Scientist: The target is a CopG-family ribbon-helix-helix protein from unclassified Euryarchaeota.

Target sequence: MDTVKSLRLPDDLLKSVRYLAKRERLDESTAIRQLLALGTAEYAVRLYREGKITLNEAAELASVAPREMIDILLDHGVKGNITVSQARKALEYVLEAQASSHKTIHT

Starting nanobody sequence: EVQLVESGGGVVQPGGSLRLSCAASGFLFLAFRMSWVRQAPGKGPEWVSAISGYGGITYYADSVKGRFTISRDNSKNTLYLQMNSLRPEDTALYYCAKDKSPFGGGGLVISSQGTLVTVSS

Here is the predicted structure of the unmutated complex.
Amino acid sequence: MDTVKSLRLPDDLLKSVRYLAKRERLDESTAIRQLLALGTAEYAVRLYREGKITLNEAAELASVAPREMIDILLDHGVKGNITVSQARKALEYVLEAQASSHKTIHT
Amino acid sequence: EVQLVESGGGVVQPGGSLRLSCAASGFLFLAFRMSWVRQAPGKGPEWVSAISGYGGITYYADSVKGRFTISRDNSKNTLYLQMNSLRPEDTALYYCAKDKSPFGGGGLVISSQGTLVTVSS
Repeated sequence: MDTVKSLRLPDDLLKSVRYLAKRERLDESTAIRQLLALGTAEYAVRLYREGKITLNEAAELASVAPREMIDILLDHGVKGNITVSQARKALEYVLEAQASSHKTIHT
Repeated sequence: EVQLVESGGGVVQPGGSLRLSCAASGFLFLAFRMSWVRQAPGKGPEWVSAISGYGGITYYADSVKGRFTISRDNSKNTLYLQMNSLRPEDTALYYCAKDKSPFGGGGLVISSQGTLVTVSS
């Protein structure tokens, strides 16, 4: 499932990653992955607000389904920037693709 | 190594209030939607409420709307549930839950035994 990628990181960035990993009790690899997930979502929101990409393109950039991207946009206060047409198309796609895909929690 | 530790449960009379807390560690708290789930004796799990990573959106099951308030303090990695106007049917073991992936999609993770809320006269 995962691909190994070797990267040279600036010392300041690596120091920040290590600080976060210690503070949150994560290993460094997990910290990097979660920071990337947050960063790509933030970048997708920015491009969407600027009108540079569609909802589907933003979802692809953030590596989420369109429904999750709608939630991300709303969490960032982007209610007035989502067109009715764009939101309607995204919702229709999610409903068709994810019908009956609920997860049950077990303890 | 995800850890979710609930507290604040107890025994209250109908109409009473309780505030549940959940201390979180082992993940970047801000990146994840958080939920409360409850399980009444002899029943399956029931989703209660959720809050987005930044706290901009909250969601509630119809059975608790207007009575329960979910909140989070990202500076303390803590999730809260304020429960008002409690009813006997709210009696359950309450769990703090984390979405499996950042931004949802993939189910919920529970890593604790919960906190018991009993509402009885």

All structures and outcomes here come from computation rather than experiment.

What do S52T and F103Y do? Binder Ser52 hydrogen-bonds to target Asp75, and binder Phe103 rests against target Ala37, Leu38, Ala41 and Ile72.

Colleague: Predicted binding is essentially unchanged, so the starting sequence remains the working design. Both new residues make the same contacts, probably because threonine preserves the hydroxyl and tyrosine the aromatic ring.

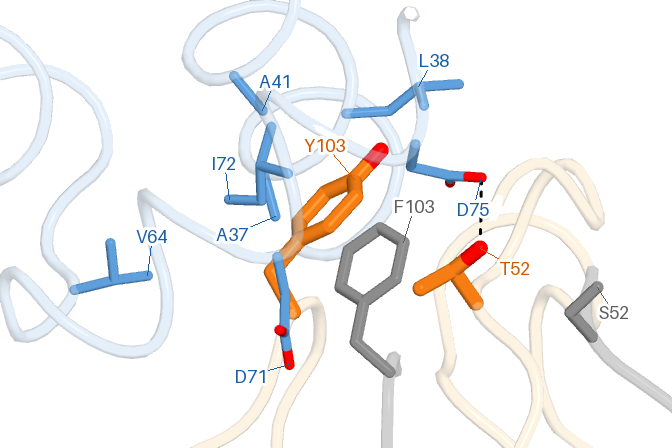
F103Y and S52T near target Leu38, Ile72 and Asp75, with old side chains gray, new ones orange and target residues blue. The close-ups each come from a single predicted structure, whose polar contacts are dashed; the text goes by what most predictions agree on, which may be fewer bonds.

Scientist: What about L28H, S52N, G106Y and L108V? Binder Leu28 touches target Leu20, Gln34 and Leu38, and Ser52 bonds to target Asp75. Binder Gly106 and Leu108 have no stable partners.

Colleague: Predicted binding is far weaker, and the mutant cannot be placed reliably. Polar histidine may suit the target's leucines poorly, but any of the four mutations could contribute.

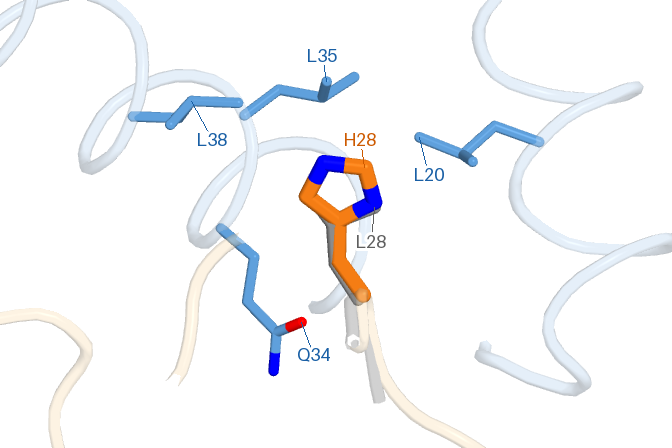
L28H overlaid on the earlier pose, beside target Leu20, Gln34 and Leu38.

Scientist: And G56E, I57P, F103D and G105A? In the binder, Gly56's backbone bonds to target Asp75, Ile57 touches target Leu74 and Asp75, Phe103 covers its nonpolar patch, and Gly105 grazes target Glu68.

Colleague: Predicted affinity falls sharply, with no dependable pose. Plausible costs are an acid beside target Asp75, another on the nonpolar patch, and proline constraining the backbone.

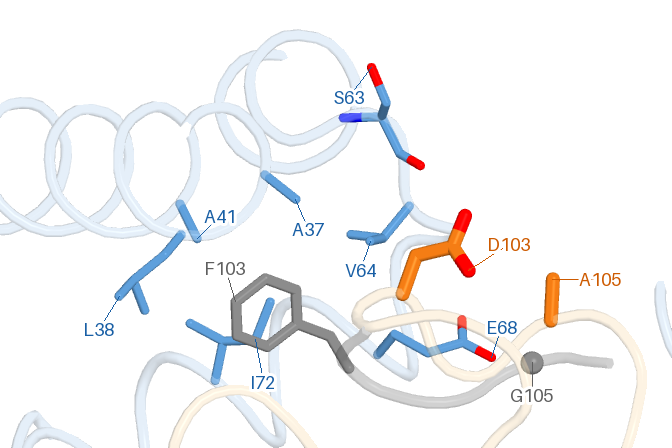
F103D and G105A overlaid on the earlier pose, near target Leu38, Glu68 and Ile72.

Scientist: Take Y54T, G105R, G107Q and L108Y. Binder Tyr54 hydrogen-bonds to target Glu42 and Asp75 and leans on target His76. Of the other three, only Gly105 makes even light contact, with target Glu68.

Colleague: This mutant is inferior by the score. Its placement is uncertain, so I can only suggest that threonine is too short to replace tyrosine's contacts.

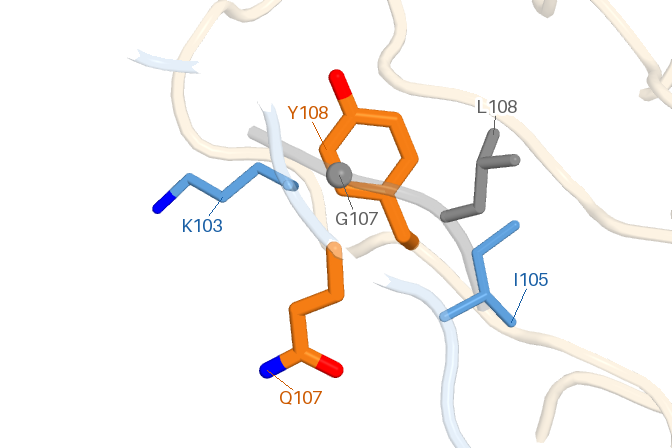
L108Y and G107Q overlaid on the earlier pose, near target Lys103 and Ile105.

Scientist: How about A31I and I57V? Binder Ala31 has no consistent contact, while Ile57 lies against target Leu74 and Asp75.

Colleague: Predicted binding is improved, and this becomes the working design. Binder Ile31 reaches target Gln34 and Leu38, and Val57 keeps target Leu74. The added nonpolar surface at 31 may outweigh the losses, which include binder Arg33's salt bridge to target Asp71 and Phe103's contact with target Leu38. Neither mutation is tested alone, though.

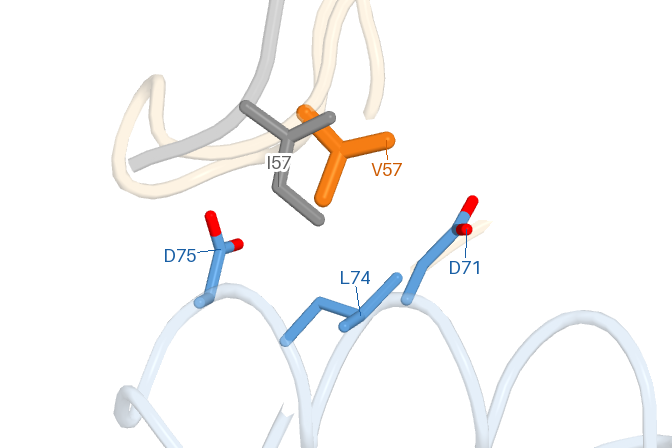
I57V beside target Asp71, Leu74 and Asp75.

Scientist: What happens with G53A and D99F? Binder Gly53 bonds through its backbone to target Asp75, and binder Asp99 has no regular partner.

Colleague: Predicted affinity rises, so both are carried forward. Ala53 keeps the backbone bond, and Phe99 only brushes target Glu96. The pose shifts: binder Leu30 and Phe103 meet target Leu38, and binder Arg33 regains its salt bridge, although Phe103 leaves target Ala37 and Val64. The new side chains' own contacts explain little, so the benefit may be indirect.

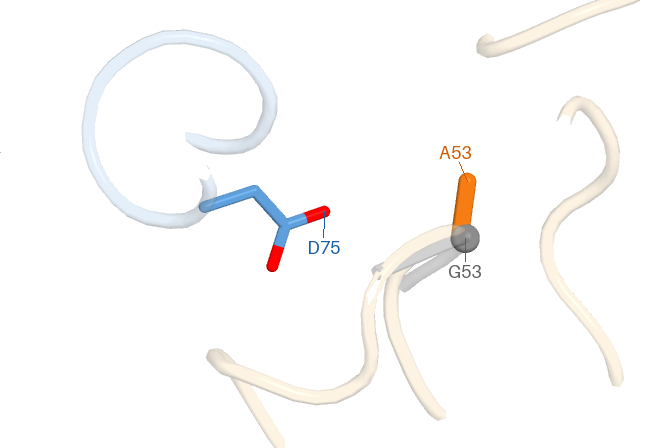
G53A beside target Asp75, with the old binder overlaid on the new pose.

Scientist: Consider S52T, G105D, G106R and V109I. Binder Ser52 bonds to target Asp75, and Gly105's backbone now bonds to target Glu68. Binder Gly106 and Val109 lack lasting contacts.

Colleague: Predicted binding is stronger, and all four join the working design. In a shifted pose, binder Asp105 forms a salt bridge with target Arg67, makes backbone hydrogen bonds to target Glu68 and Gln98, and touches target Leu91. Binder Ile109 meets target Ile105, while Thr52 keeps its bond and adds contact with target Asp71. Together these gains seem to offset two like-charge pairings, Asp105 near target Glu68 and Arg106 near target Arg67.

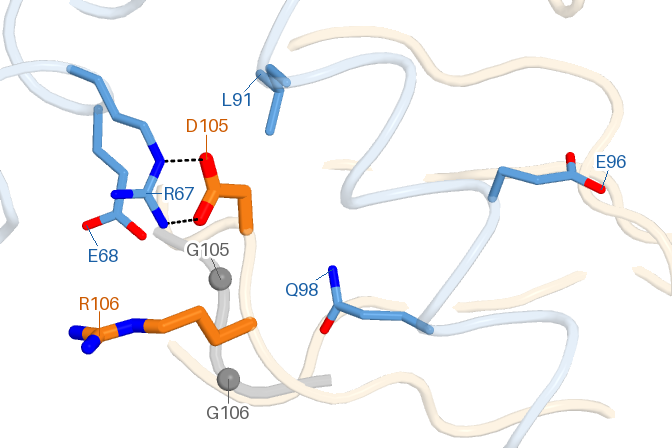
G105D and G106R near target Arg67, Glu68, Leu91 and Gln98.

Scientist: And G55L, T58Y, G104D and D105S? Binder Gly55 and Gly104 skim target Asp75 and Glu68 respectively, Thr58's backbone bonds to target Arg88, and Asp105 pairs with target Arg67.

Colleague: The mutant is much less likely to bind, by the model, and has no trustworthy pose. Serine cannot form the salt bridge, and the loops may need their glycines for room or flexibility.

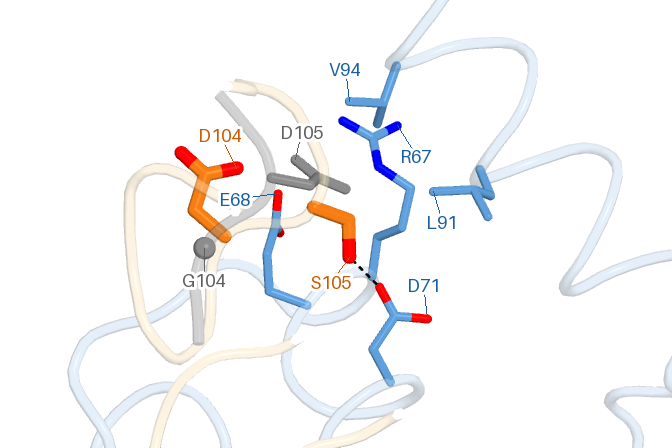
D105S and G104D near target Arg67, Glu68 and Asp71.

Scientist: What of F27V, I31L, F99Y and G107K? Binder Phe27 lightly touches target Glu24, Leu26 and Gln34, and Ile31 sits on target Gln34 and Leu38. Phe99 now contacts target Leu95, and Gly107's backbone bonds to target Gln98.

Colleague: Predicted binding is greatly reduced. No reliable structure emerges to explain it. Altered nonpolar packing and a stiffer loop are both possibilities.

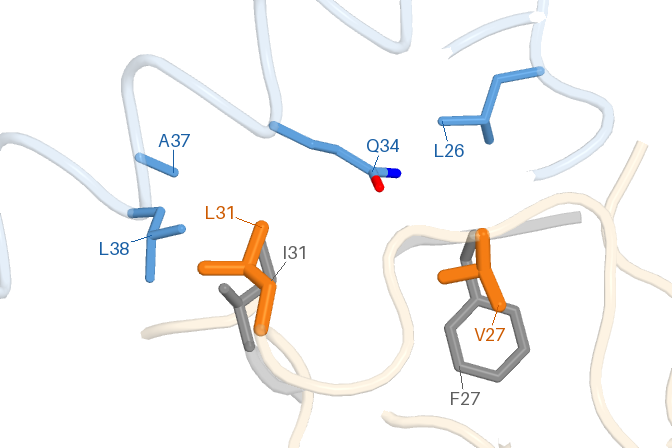
I31L and F27V near target Leu26, Gln34 and Leu38.

Scientist: How do L28D, A53R, V57N and F99V fare? Binder Leu28 lies against target Leu20, Glu24 and Gln34, Ala53 now just grazes target Asp75, and Val57 and Phe99 touch target Leu74 and Leu95 respectively.

Colleague: That combination is far inferior by the score, and its pose is unresolved. Three side chains that meet target leucines become polar or smaller, which may strip away hydrophobic contact. Aspartate at 28 could also repel target Glu24.

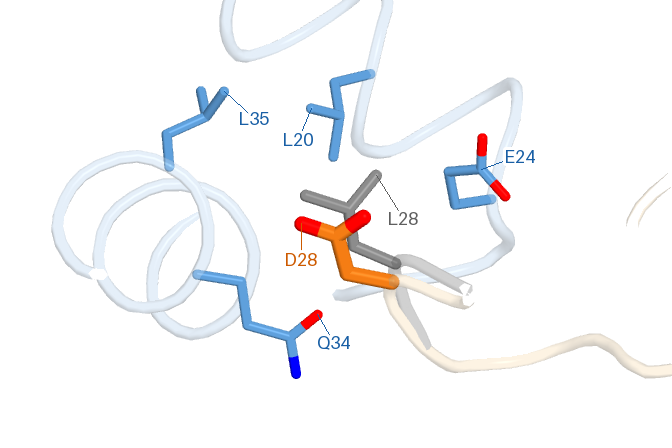
L28D overlaid on the earlier pose, beside target Leu20, Glu24 and Gln34.

Scientist: What about F103A with D105S? Binder Phe103 covers target Leu38, Ala41 and Ile72, and Asp105 engages target Arg67, Glu68, Leu91 and Gln98.

Colleague: Predicted affinity falls steeply. Ala103 retains only target Ile72, and Ser105 hydrogen-bonds to target Glu68 but loses the other partners. Binder Arg33 gains a bond to that glutamate's backbone, yet the new hydrogen bonds apparently cannot make up for losing ring and salt bridge together.

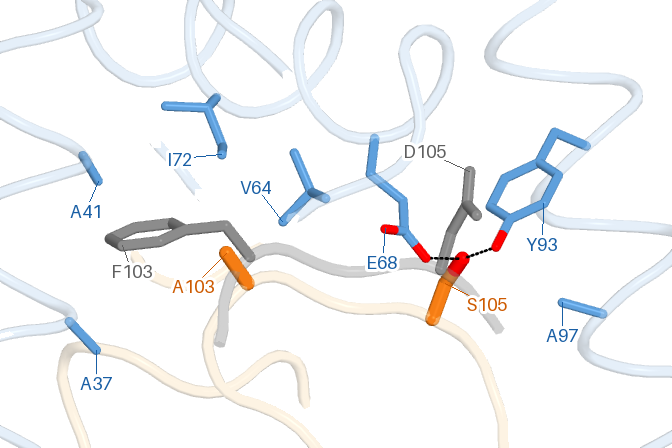
D105S and F103A near target Ala41, Glu68 and Ile72.

Scientist: Take Y54H, V57N, Y59H and R106K. Binder Tyr54 contacts target Glu42, Asp75 and His76, and Val57 touches target Leu74. Tyr59 bonds to target Asp71 and lies along target Arg88, Leu91 and Leu95, while Arg106 sits near target Arg67.

Colleague: Predicted binding is much weaker, and the pose moves. His54 keeps only target Asp75, and His59 only the two target leucines. Asn57 trades its nonpolar contact for a bond to target Asp71, and Lys106 still faces a like charge. Histidine's shorter reach probably contributes at both tyrosine sites.

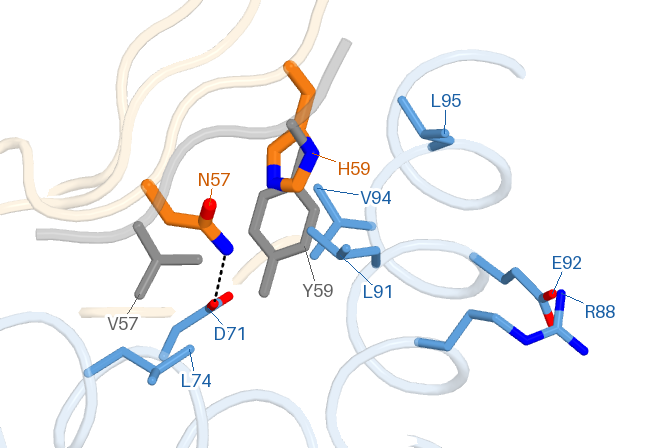
Y59H and V57N near target Asp71, Leu74, Leu91 and Leu95.

Scientist: And I31A, V57I, F99D and D105G, which restore starting residues? Binder Ile31 touches target Gln34 and Leu38, Val57 target Leu74, and Phe99 target Leu95, while Asp105 bridges to target Arg67.

Colleague: By the model, this mutant is far less likely to bind. The pose shifts, and Ile57 still meets target Leu74, but Ala31 loses target Gln34, Asp99 has no steady partner, and Gly105 merely skims target Glu68 and Glu96. That suggests positions 31, 99 and 105 matter as a group, without showing their shares.

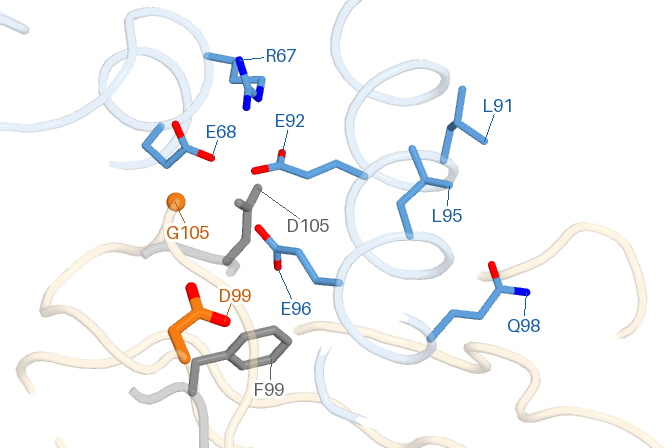
D105G and F99D near target Arg67, Glu68, Leu95 and Glu96.

Scientist: What do Y54R and I109V do? Binder Tyr54 contacts target Glu42, Asp75 and His76, and binder Ile109 rests on target Ile105.

Colleague: Predicted binding is about the same, so the working design stays. Arg54 forms a salt bridge with target Glu42, keeps the other partners and adds a hydrogen bond to target His76. Val109 only brushes target Thr104. Arginine seems long enough to stand in for tyrosine, although a gain there could mask a loss at 109.

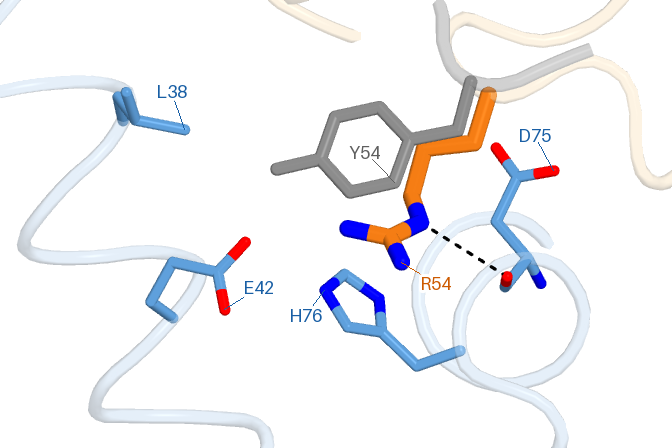
Y54R beside target Glu42, Asp75 and His76.

Scientist: Consider T52Y, Y54N, T58Q and D105N. Binder Thr52 and Tyr54 both bond to target Asp75, with Tyr54 also reaching target Glu42. Thr58's backbone bonds to target Arg88, and Asp105 pairs with target Arg67.

Colleague: Predicted affinity falls a long way, leaving no credible pose. Tyrosine may crowd a site that accepts serine and threonine, while asparagine would lack reach at 54 and charge at 105.

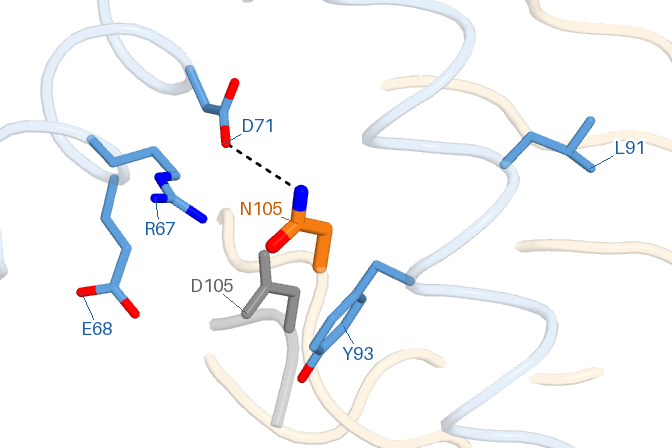
D105N near target Arg67, Glu68 and Leu91.

Scientist: How about Y59E and D105W? Binder Tyr59 contacts target Asp71, Arg88, Leu91 and Leu95, and Asp105 meets target Arg67, Glu68, Leu91 and Gln98.

Colleague: Predicted binding is severely reduced. In the altered pose, Glu59 touches only target Val84. Trp105 bonds to target Glu68 and Asp71 and lies against target Ala87 and Leu91, but that probably cannot repay the lost salt bridge and tyrosine packing.

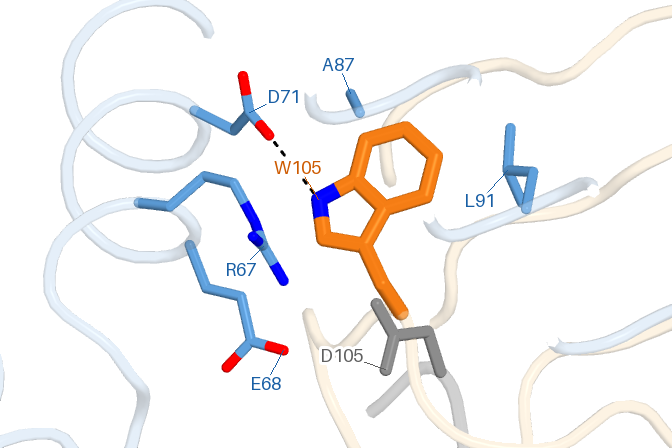
D105W near target Arg67, Glu68, Asp71, Ala87 and Leu91.

Scientist: Which design is best overall?

Colleague: The working design carrying A31I, S52T, G53A, I57V, D99F, G105D, G106R and V109I. Its predicted binding is far stronger than the starting nanobody's, and its interface is confidently modelled.

Final sequence: EVQLVESGGGVVQPGGSLRLSCAASGFLFLIFRMSWVRQAPGKGPEWVSAITAYGGVTYYADSVKGRFTISRDNSKNTLYLQMNSLRPEDTALYYCAKFKSPFGDRGLIISSQGTLVTVSS

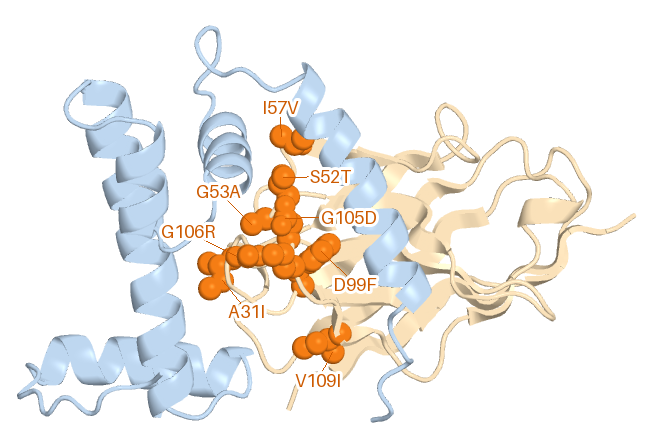
The final complex, with the target pale blue, the binder pale orange and side chains that differ from the start as orange spheres.

Scientist: So what does this target want from a binder?

Colleague: The predictions favor nonpolar side chains along its helices. Numbering sequentially along each chain, binder Leu28, Leu30, Ile31 and Phe103 cover the surface around target Leu20, Gln34, Leu38 and Ile72. Binder Val57 meets target Leu74, Tyr59 and Phe99 share target Leu95, and Ile109 touches Ile105 in the target's tail.

They also favor matched polar partners: a small hydroxyl side chain at binder 52 for target Asp75, a long hydrogen-bond donor such as tyrosine or arginine at 54 for target Glu42, Arg33 and Tyr59 for target Asp71, and aspartate at 105 for target Arg67.

They disfavor mutants that shrink the nonpolar anchors or make them polar, shorten the tyrosines, remove binder Asp105, or put acids beside the target's acids without a compensating partner. Because every mutant combines mutations, each single-position preference remains an inference.